Client: The target is a bacterial bAvd-like domain-containing protein, with this sequence: MSTNTTNPQAAIHHKCRELILLLNVNLNHFPRHEKYGLCQEIRQAVYDVLAGIVECQKRYHNKTSLSKLDVRHEQLRTFVNLAFELGYFEFEHHKRARSAAESLRRYTAVSVLINELGAMIGGWIRSLRASPQAE

The starting minibinder, 73 residues long, is: MTREEARKLARKLNRAANSFGAGMRTKDVEDIDKAIEELKQVKKTLEKYDVGSEEIDRRIDSLIEMLEERAKQ

This is the structural model for those sequences.
Amino acid sequence: MSTNTTNPQAAIHHKCRELILLLNVNLNHFPRHEKYGLCQEIRQAVYDVLAGIVECQKRYHNKTSLSKLDVRHEQLRTFVNLAFELGYFEFEHHKRARSAAESLRRYTAVSVLINELGAMIGGWIRSLRASPQAE
Amino acid sequence: MTREEARKLARKLNRAANSFGAGMRTKDVEDIDKAIEELKQVKKTLEKYDVGSEEIDRRIDSLIEMLEERAKQ
Repeated sequence: MSTNTTNPQAAIHHKCRELILLLNVNLNHFPRHEKYGLCQEIRQAVYDVLAGIVECQKRYHNKTSLSKLDVRHEQLRTFVNLAFELGYFEFEHHKRARSAAESLRRYTAVSVLINELGAMIGGWIRSLRASPQAE
Repeated sequence: MTREEARKLARKLNRAANSFGAGMRTKDVEDIDKAIEELKQVKKTLEKYDVGSEEIDRRIDSLIEMLEERAKQ
């Protein structure tokens, strides 16, 4: 009873929340002119991923919803990649000077979380294709 | 590390992420092996530039392990 085992449904929620927290930390340092631009797009995209996870969990027939979630996840990754290309991960924090190395570290931390979440979505898609139990 | 070097490594990471996504969705072992090799190359390059961290390394290893498990079916 004292195990820390997380069921697959809880695990994907946890990963998405971990990603949201890290993204928000970084987004708070993006330029103010992006507040209603790329910052808003990224927040919208990751919240859409979270909402998509809930939708997929609640539907009996979630193949379409899961495909849509997959697209939302890719959109999120695309926007985060754009933010890096625009230099927005390169900011001063706790008196650490701006540097390309810190920019890359911040981007990489976000990117691997996005990929871990992608793994869970991909595994879910695979389980639907492999299961004949939808009778 | 220069900005150009960081951009090149970010592109390499992005390609590995694309291959990882494909590898997690496919039955094709060649796609899985490609994704594994690309993630290993990202890890080596992060180490070369001293930009990695214990946490980043652990997470990349976890992605590789997921693909290795998939290759076993």

Where does it sit?

Consultant: On a mostly helical face of the target, including R77, N81, F84 and a stretch from A100 to R126. Binder helix 1 makes most of the contacts, helped by helix 3 and a loop. All structures and outcomes here are computed, with no affinities measured. Each round is compared with the parent, the best design so far.

Client: With A10Y and R15Q, is binding stronger or weaker?

Consultant: Predicted stronger, so both enter the parent. In binder helix 1, A10 touches target F84 and Y107. Tyrosine keeps those contacts, reaches N81 and E85, and hydrogen-bonds to E85 and the N81 backbone. Position 15 has no steady contact either way, so tyrosine is the likelier cause, though it isn't tested alone.

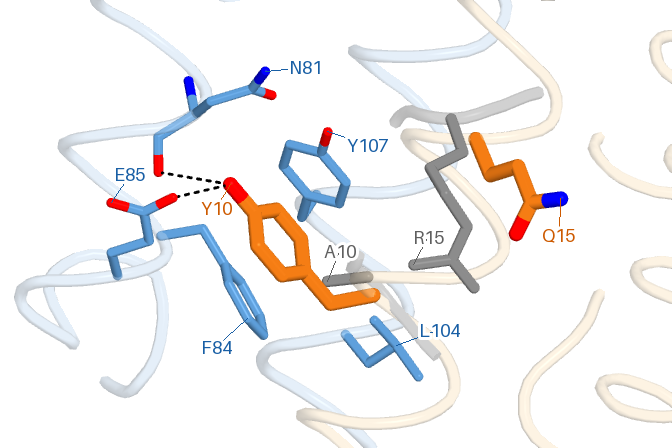
The A10Y and R15Q round near target N81, F84, E85 and Y107, with old side chains gray, new ones orange and target residues blue. Dashes in these pictures mark polar contacts in a single prediction; the discussion ignores those that don't recur across predictions.

Client: How would you categorise A17L: affinity-enhancing, reducing or neutral?

Consultant: Affinity-enhancing in the model, and it stays. The helix 1 alanine only grazes target R77 and N115, whereas leucine rests against S111 and N115, probably filling space that a methyl group leaves empty.

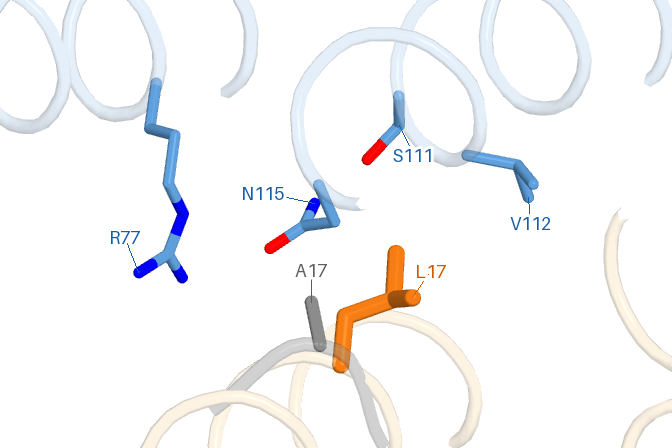
A17L beside target R77, S111, V112 and N115.

Client: Does combining L13F, L46F, D50N and R70L improve binding, or is it a liability?

Consultant: It improves predicted binding, and all four carry forward. Binder F13 keeps leucine's contacts with target Y107 and T108. In helix 2, F46 lies against target L104 and T108, where leucine hardly reaches T108. Loop position 50 keeps its backbone hydrogen bond to target R105, and R70L removes a positive charge near target R126. Fuller packing or less repulsion could help, but no single substitution can take the credit.

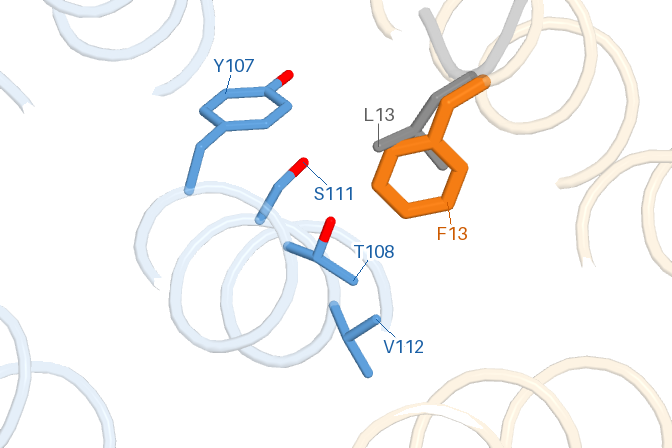
L13F beside target Y107, T108, S111 and V112.

Client: Would Y10H with L17Y disrupt binding?

Consultant: Yes, severely, according to the prediction, so the parent stands. Histidine keeps tyrosine's neighbours but loses the hydrogen bond to target E85. Y17 adds target R77 to its N115 contact, while binder F13 loses Y107 and T108. The bulkier residue at 17 may disturb the helix's fit, though either substitution could be responsible.

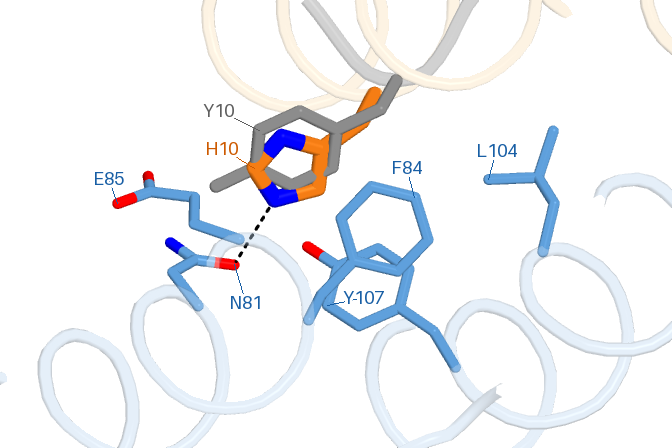
Y10H among target N81, F84, E85 and Y107.

Client: I wonder whether F13H with M24D makes a weaker binder.

Consultant: Yes, far weaker as modelled, and the pair is dropped. H13 only brushes target Y107 and S111, giving up phenylalanine's packing. D24 trades methionine's contacts with target A119 and the backbone hydrogen bond with R126 for a contact with I125. The binder shifts, and its F20 loses target N115 and A119. Both substitutions make nonpolar contact residues polar, which plausibly unseats helix 1.

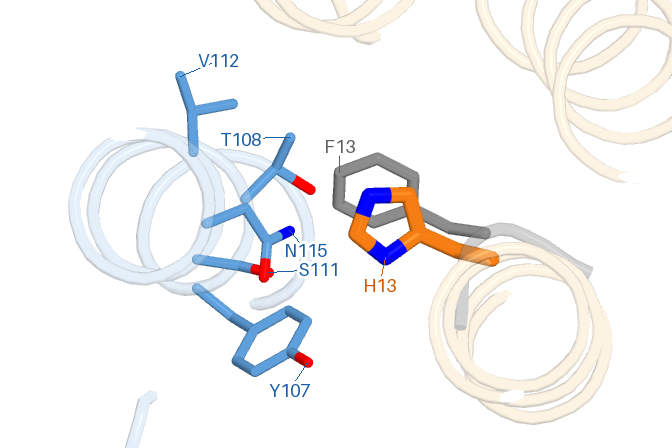
F13H near target Y107, T108 and S111.

Client: Stronger or weaker with M1V, Y10F, L17K and L63Q?

Consultant: Predicted much weaker, so none is kept. V1 loosens the contact with target A100 and A101, and Q63 in helix 3 loosens that with V112 and E116. F10 packs like tyrosine without its hydrogen bonds. K17 still touches target N115 but puts a positive charge beside R77. Repulsion and poorer packing are both plausible causes.

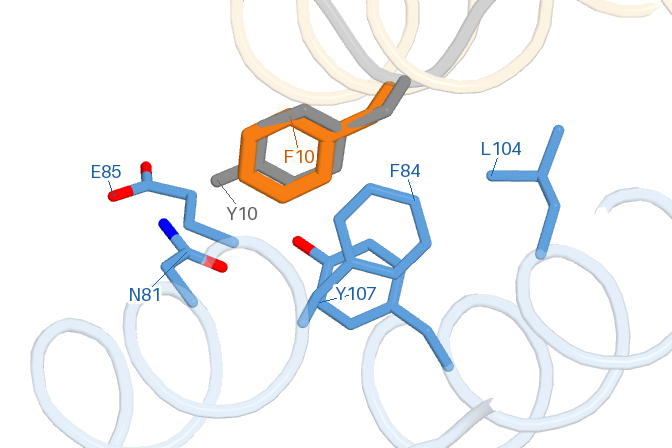
Y10F among target N81, F84, E85 and Y107.

Client: What category do Y10N and N14G fall into?

Consultant: Affinity-neutral by prediction, leaving the parent unchanged. N10 hydrogen-bonds to target N81 and touches F84, L104 and Y107, but loses E85. Glycine gives up binder N14's hydrogen bonds to target N81 and Y107. Apparently those bonds and the one to E85 are dispensable here.

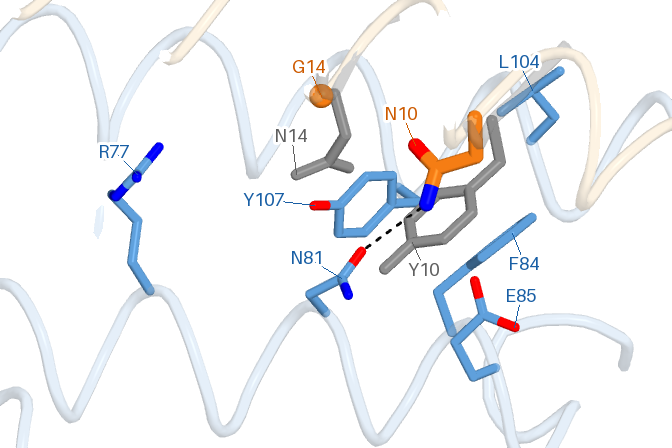
Y10N and N14G near target R77, N81, F84 and Y107.

Client: Are R7Y and Y10P an improvement or a liability?

Consultant: A large predicted liability, and they are discarded. Binder R7 only skims target E85, and Y7 has no steady contact. P10 retains just target F84, and binder N14 loses its bond to N81. Proline lacks the backbone NH that a helix needs, so it may distort helix 1 as well as shrink the contact.

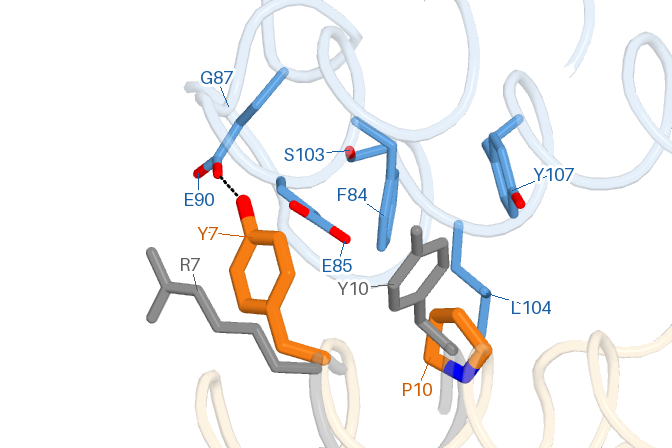
Y10P and R7Y near target F84, E85 and Y107.

Client: Would Y10M disrupt binding?

Consultant: No, modelled binding looks undisturbed, though without a gain the parent keeps tyrosine. Methionine lies against target N81, F84 and Y107 with neither of tyrosine's hydrogen bonds. That suggests covering this patch matters more than having a ring or hydroxyl, and that Y10H and Y10F need not explain their rounds' losses.

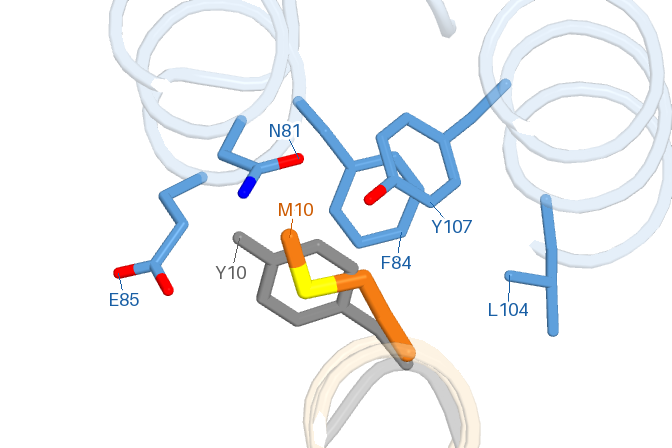
Y10M among target N81, F84, E85 and Y107.

Client: Might L9I make it a weaker binder?

Consultant: Not weaker, just equivalent in the prediction, so leucine stays. Both helix 1 side chains touch target L104, which seems to accept either hydrophobic shape, although binder A6 loses target A100.

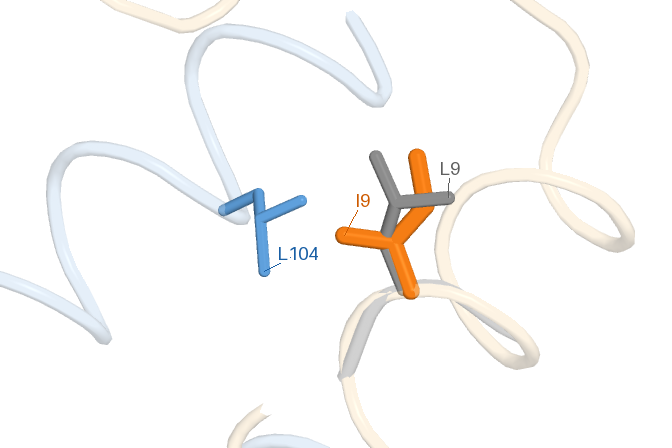
L9I beside target L104.

Client: Which word fits N18D with N50E, stronger or weaker?

Consultant: Neither; predicted binding is about equal, and the parent stands. Binder position 18 turns its hydrogen bond with target R77 into a salt bridge, perhaps gaining little because charges give up water to pair. Position 50 bonds to target R105 through the backbone, which glutamate preserves.

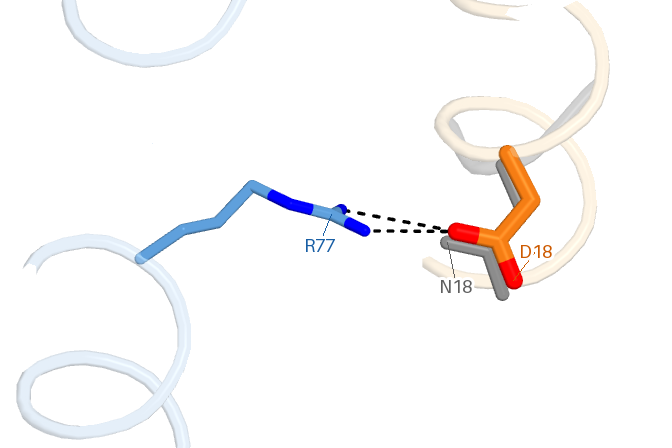
N18D beside target R77.

Client: How would you categorise R59M?

Consultant: As affinity-neutral in the model, so it isn't adopted. In helix 3, arginine rests on target A109 and V112; methionine does too, adding L113. The position probably contributes through its hydrocarbon portion more than its charge.

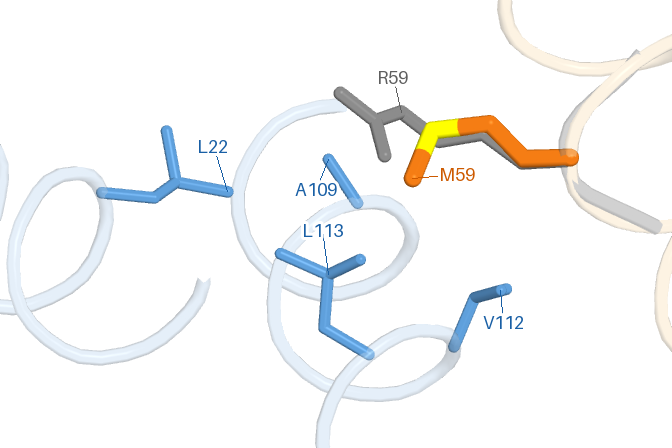
R59M near target A109, V112 and L113.

Client: Do R3Q and N14D help binding or hinder it?

Consultant: Neither; they are predicted neutral and are left out. Q3 replaces a salt bridge to target E90 with a hydrogen bond. D14 keeps the bond to target N81 but not Y107, and binder Y10 loses its bond to the N81 backbone. These polar links again appear adaptable.

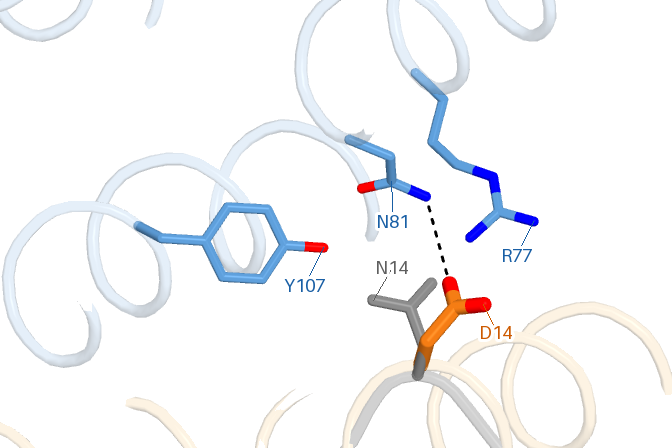
N14D near target R77, N81 and Y107.

Client: Would A6I with R7Y disrupt binding?

Consultant: No, computed binding holds level, as does the parent. I6 extends alanine's contact with target A100 to A101 and L104, but binder M1 loses A100 and A101, so the changes may cancel. Y7, like arginine, scarcely reaches target E85. Its tolerance here points to proline as the earlier problem.

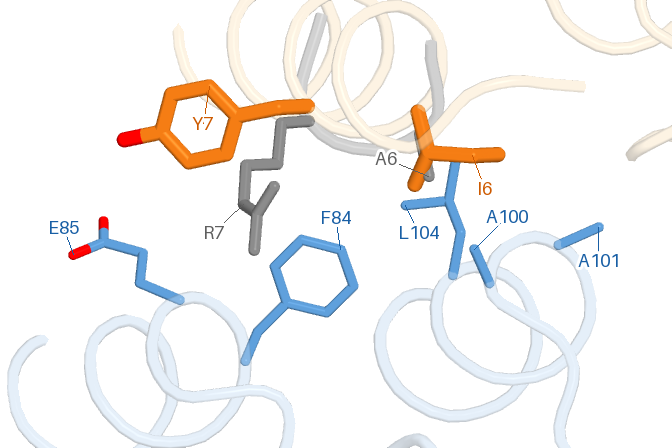
A6I and R7Y near target E85, A100, A101 and L104.

Client: Can you tell me whether M24E weakens the binder?

Consultant: It is predicted to be equivalent, so methionine remains. Glutamate keeps the contact with target A119 and the backbone hydrogen bond with R126, and adds a salt bridge to R126. Negative charge is therefore tolerated here; the earlier loss more likely reflects aspartate's shorter reach or F13H.

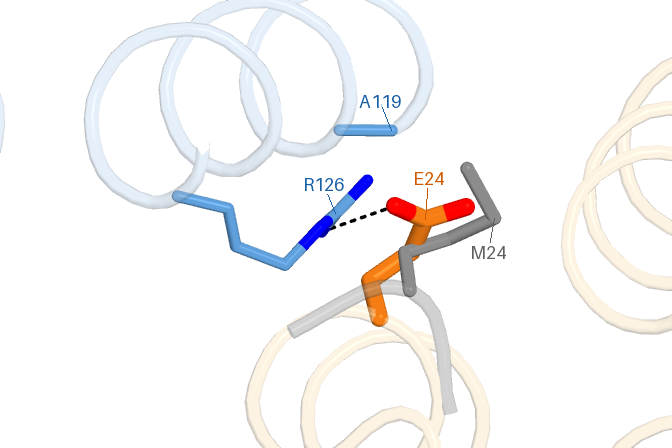
M24E beside target A119 and R126.

Client: Stronger or weaker with R7L, N18D, R59K and L70R?

Consultant: About equal in the prediction, so none carries forward. L7 picks up target F84, D18 forms a salt bridge with R77, and K59 keeps A109 and V112. Binder R70 restores the like charge near target R126 without an overall penalty, hinting that its removal mattered little, unless the other substitutions compensate.

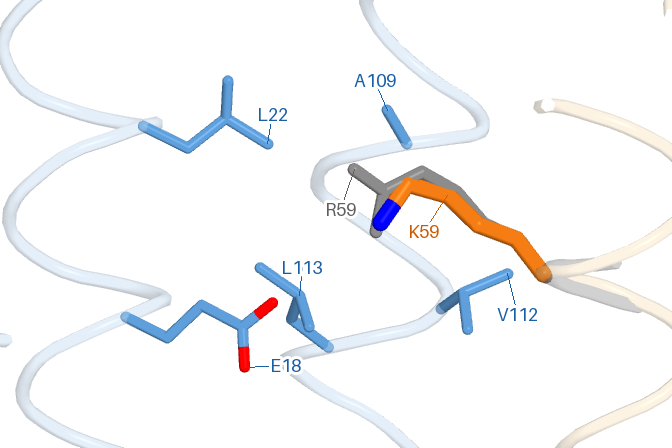
R59K near target A109, V112 and L113.

Client: Which design comes out best?

Consultant: The parent from round three, carrying A10Y, L13F, R15Q, A17L, L46F, D50N and R70L. It is predicted to bind far better than the start, with a confidently modelled interface. Its sequence is: MTREEARKLYRKFNQALNSFGAGMRTKDVEDIDKAIEELKQVKKTFEKYNVGSEEIDRRIDSLIEMLEELAKQ

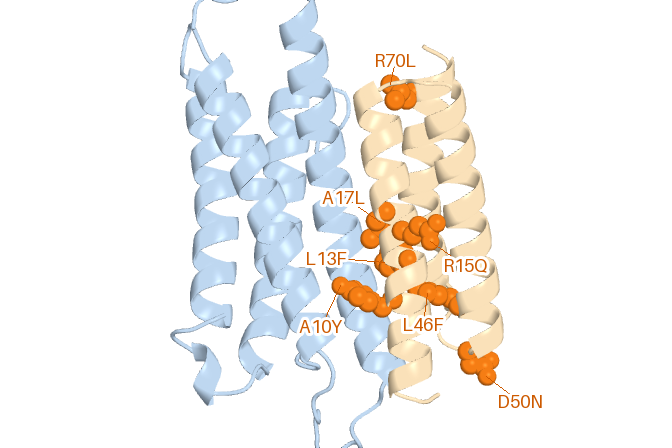
The final complex, with the target pale blue, the binder pale orange and side chains that differ from the start as orange spheres.

Client: So what does this target want from a binder?

Consultant: The predictions favor close packing along binder helix 1. Position 10 suits a side chain covering target N81, F84 and Y107: tyrosine, or about equally methionine. Leucine at 17, against target N115, is the one gain shown in isolation. The best design also has phenylalanines at 13 and 46 over target Y107, T108 and L104, F20 on N115 and A119, and L63 on V112 and E116. Position 24 accepts methionine or glutamate against target A119, and 59 accepts a long side chain, charged or not.

Extra salt bridges bring no predicted gain. The predictions argue against proline at 10 and, less certainly because they only appear in combinations, against histidine at 13, tyrosine or lysine at 17, aspartate at 24 and glutamine at 63.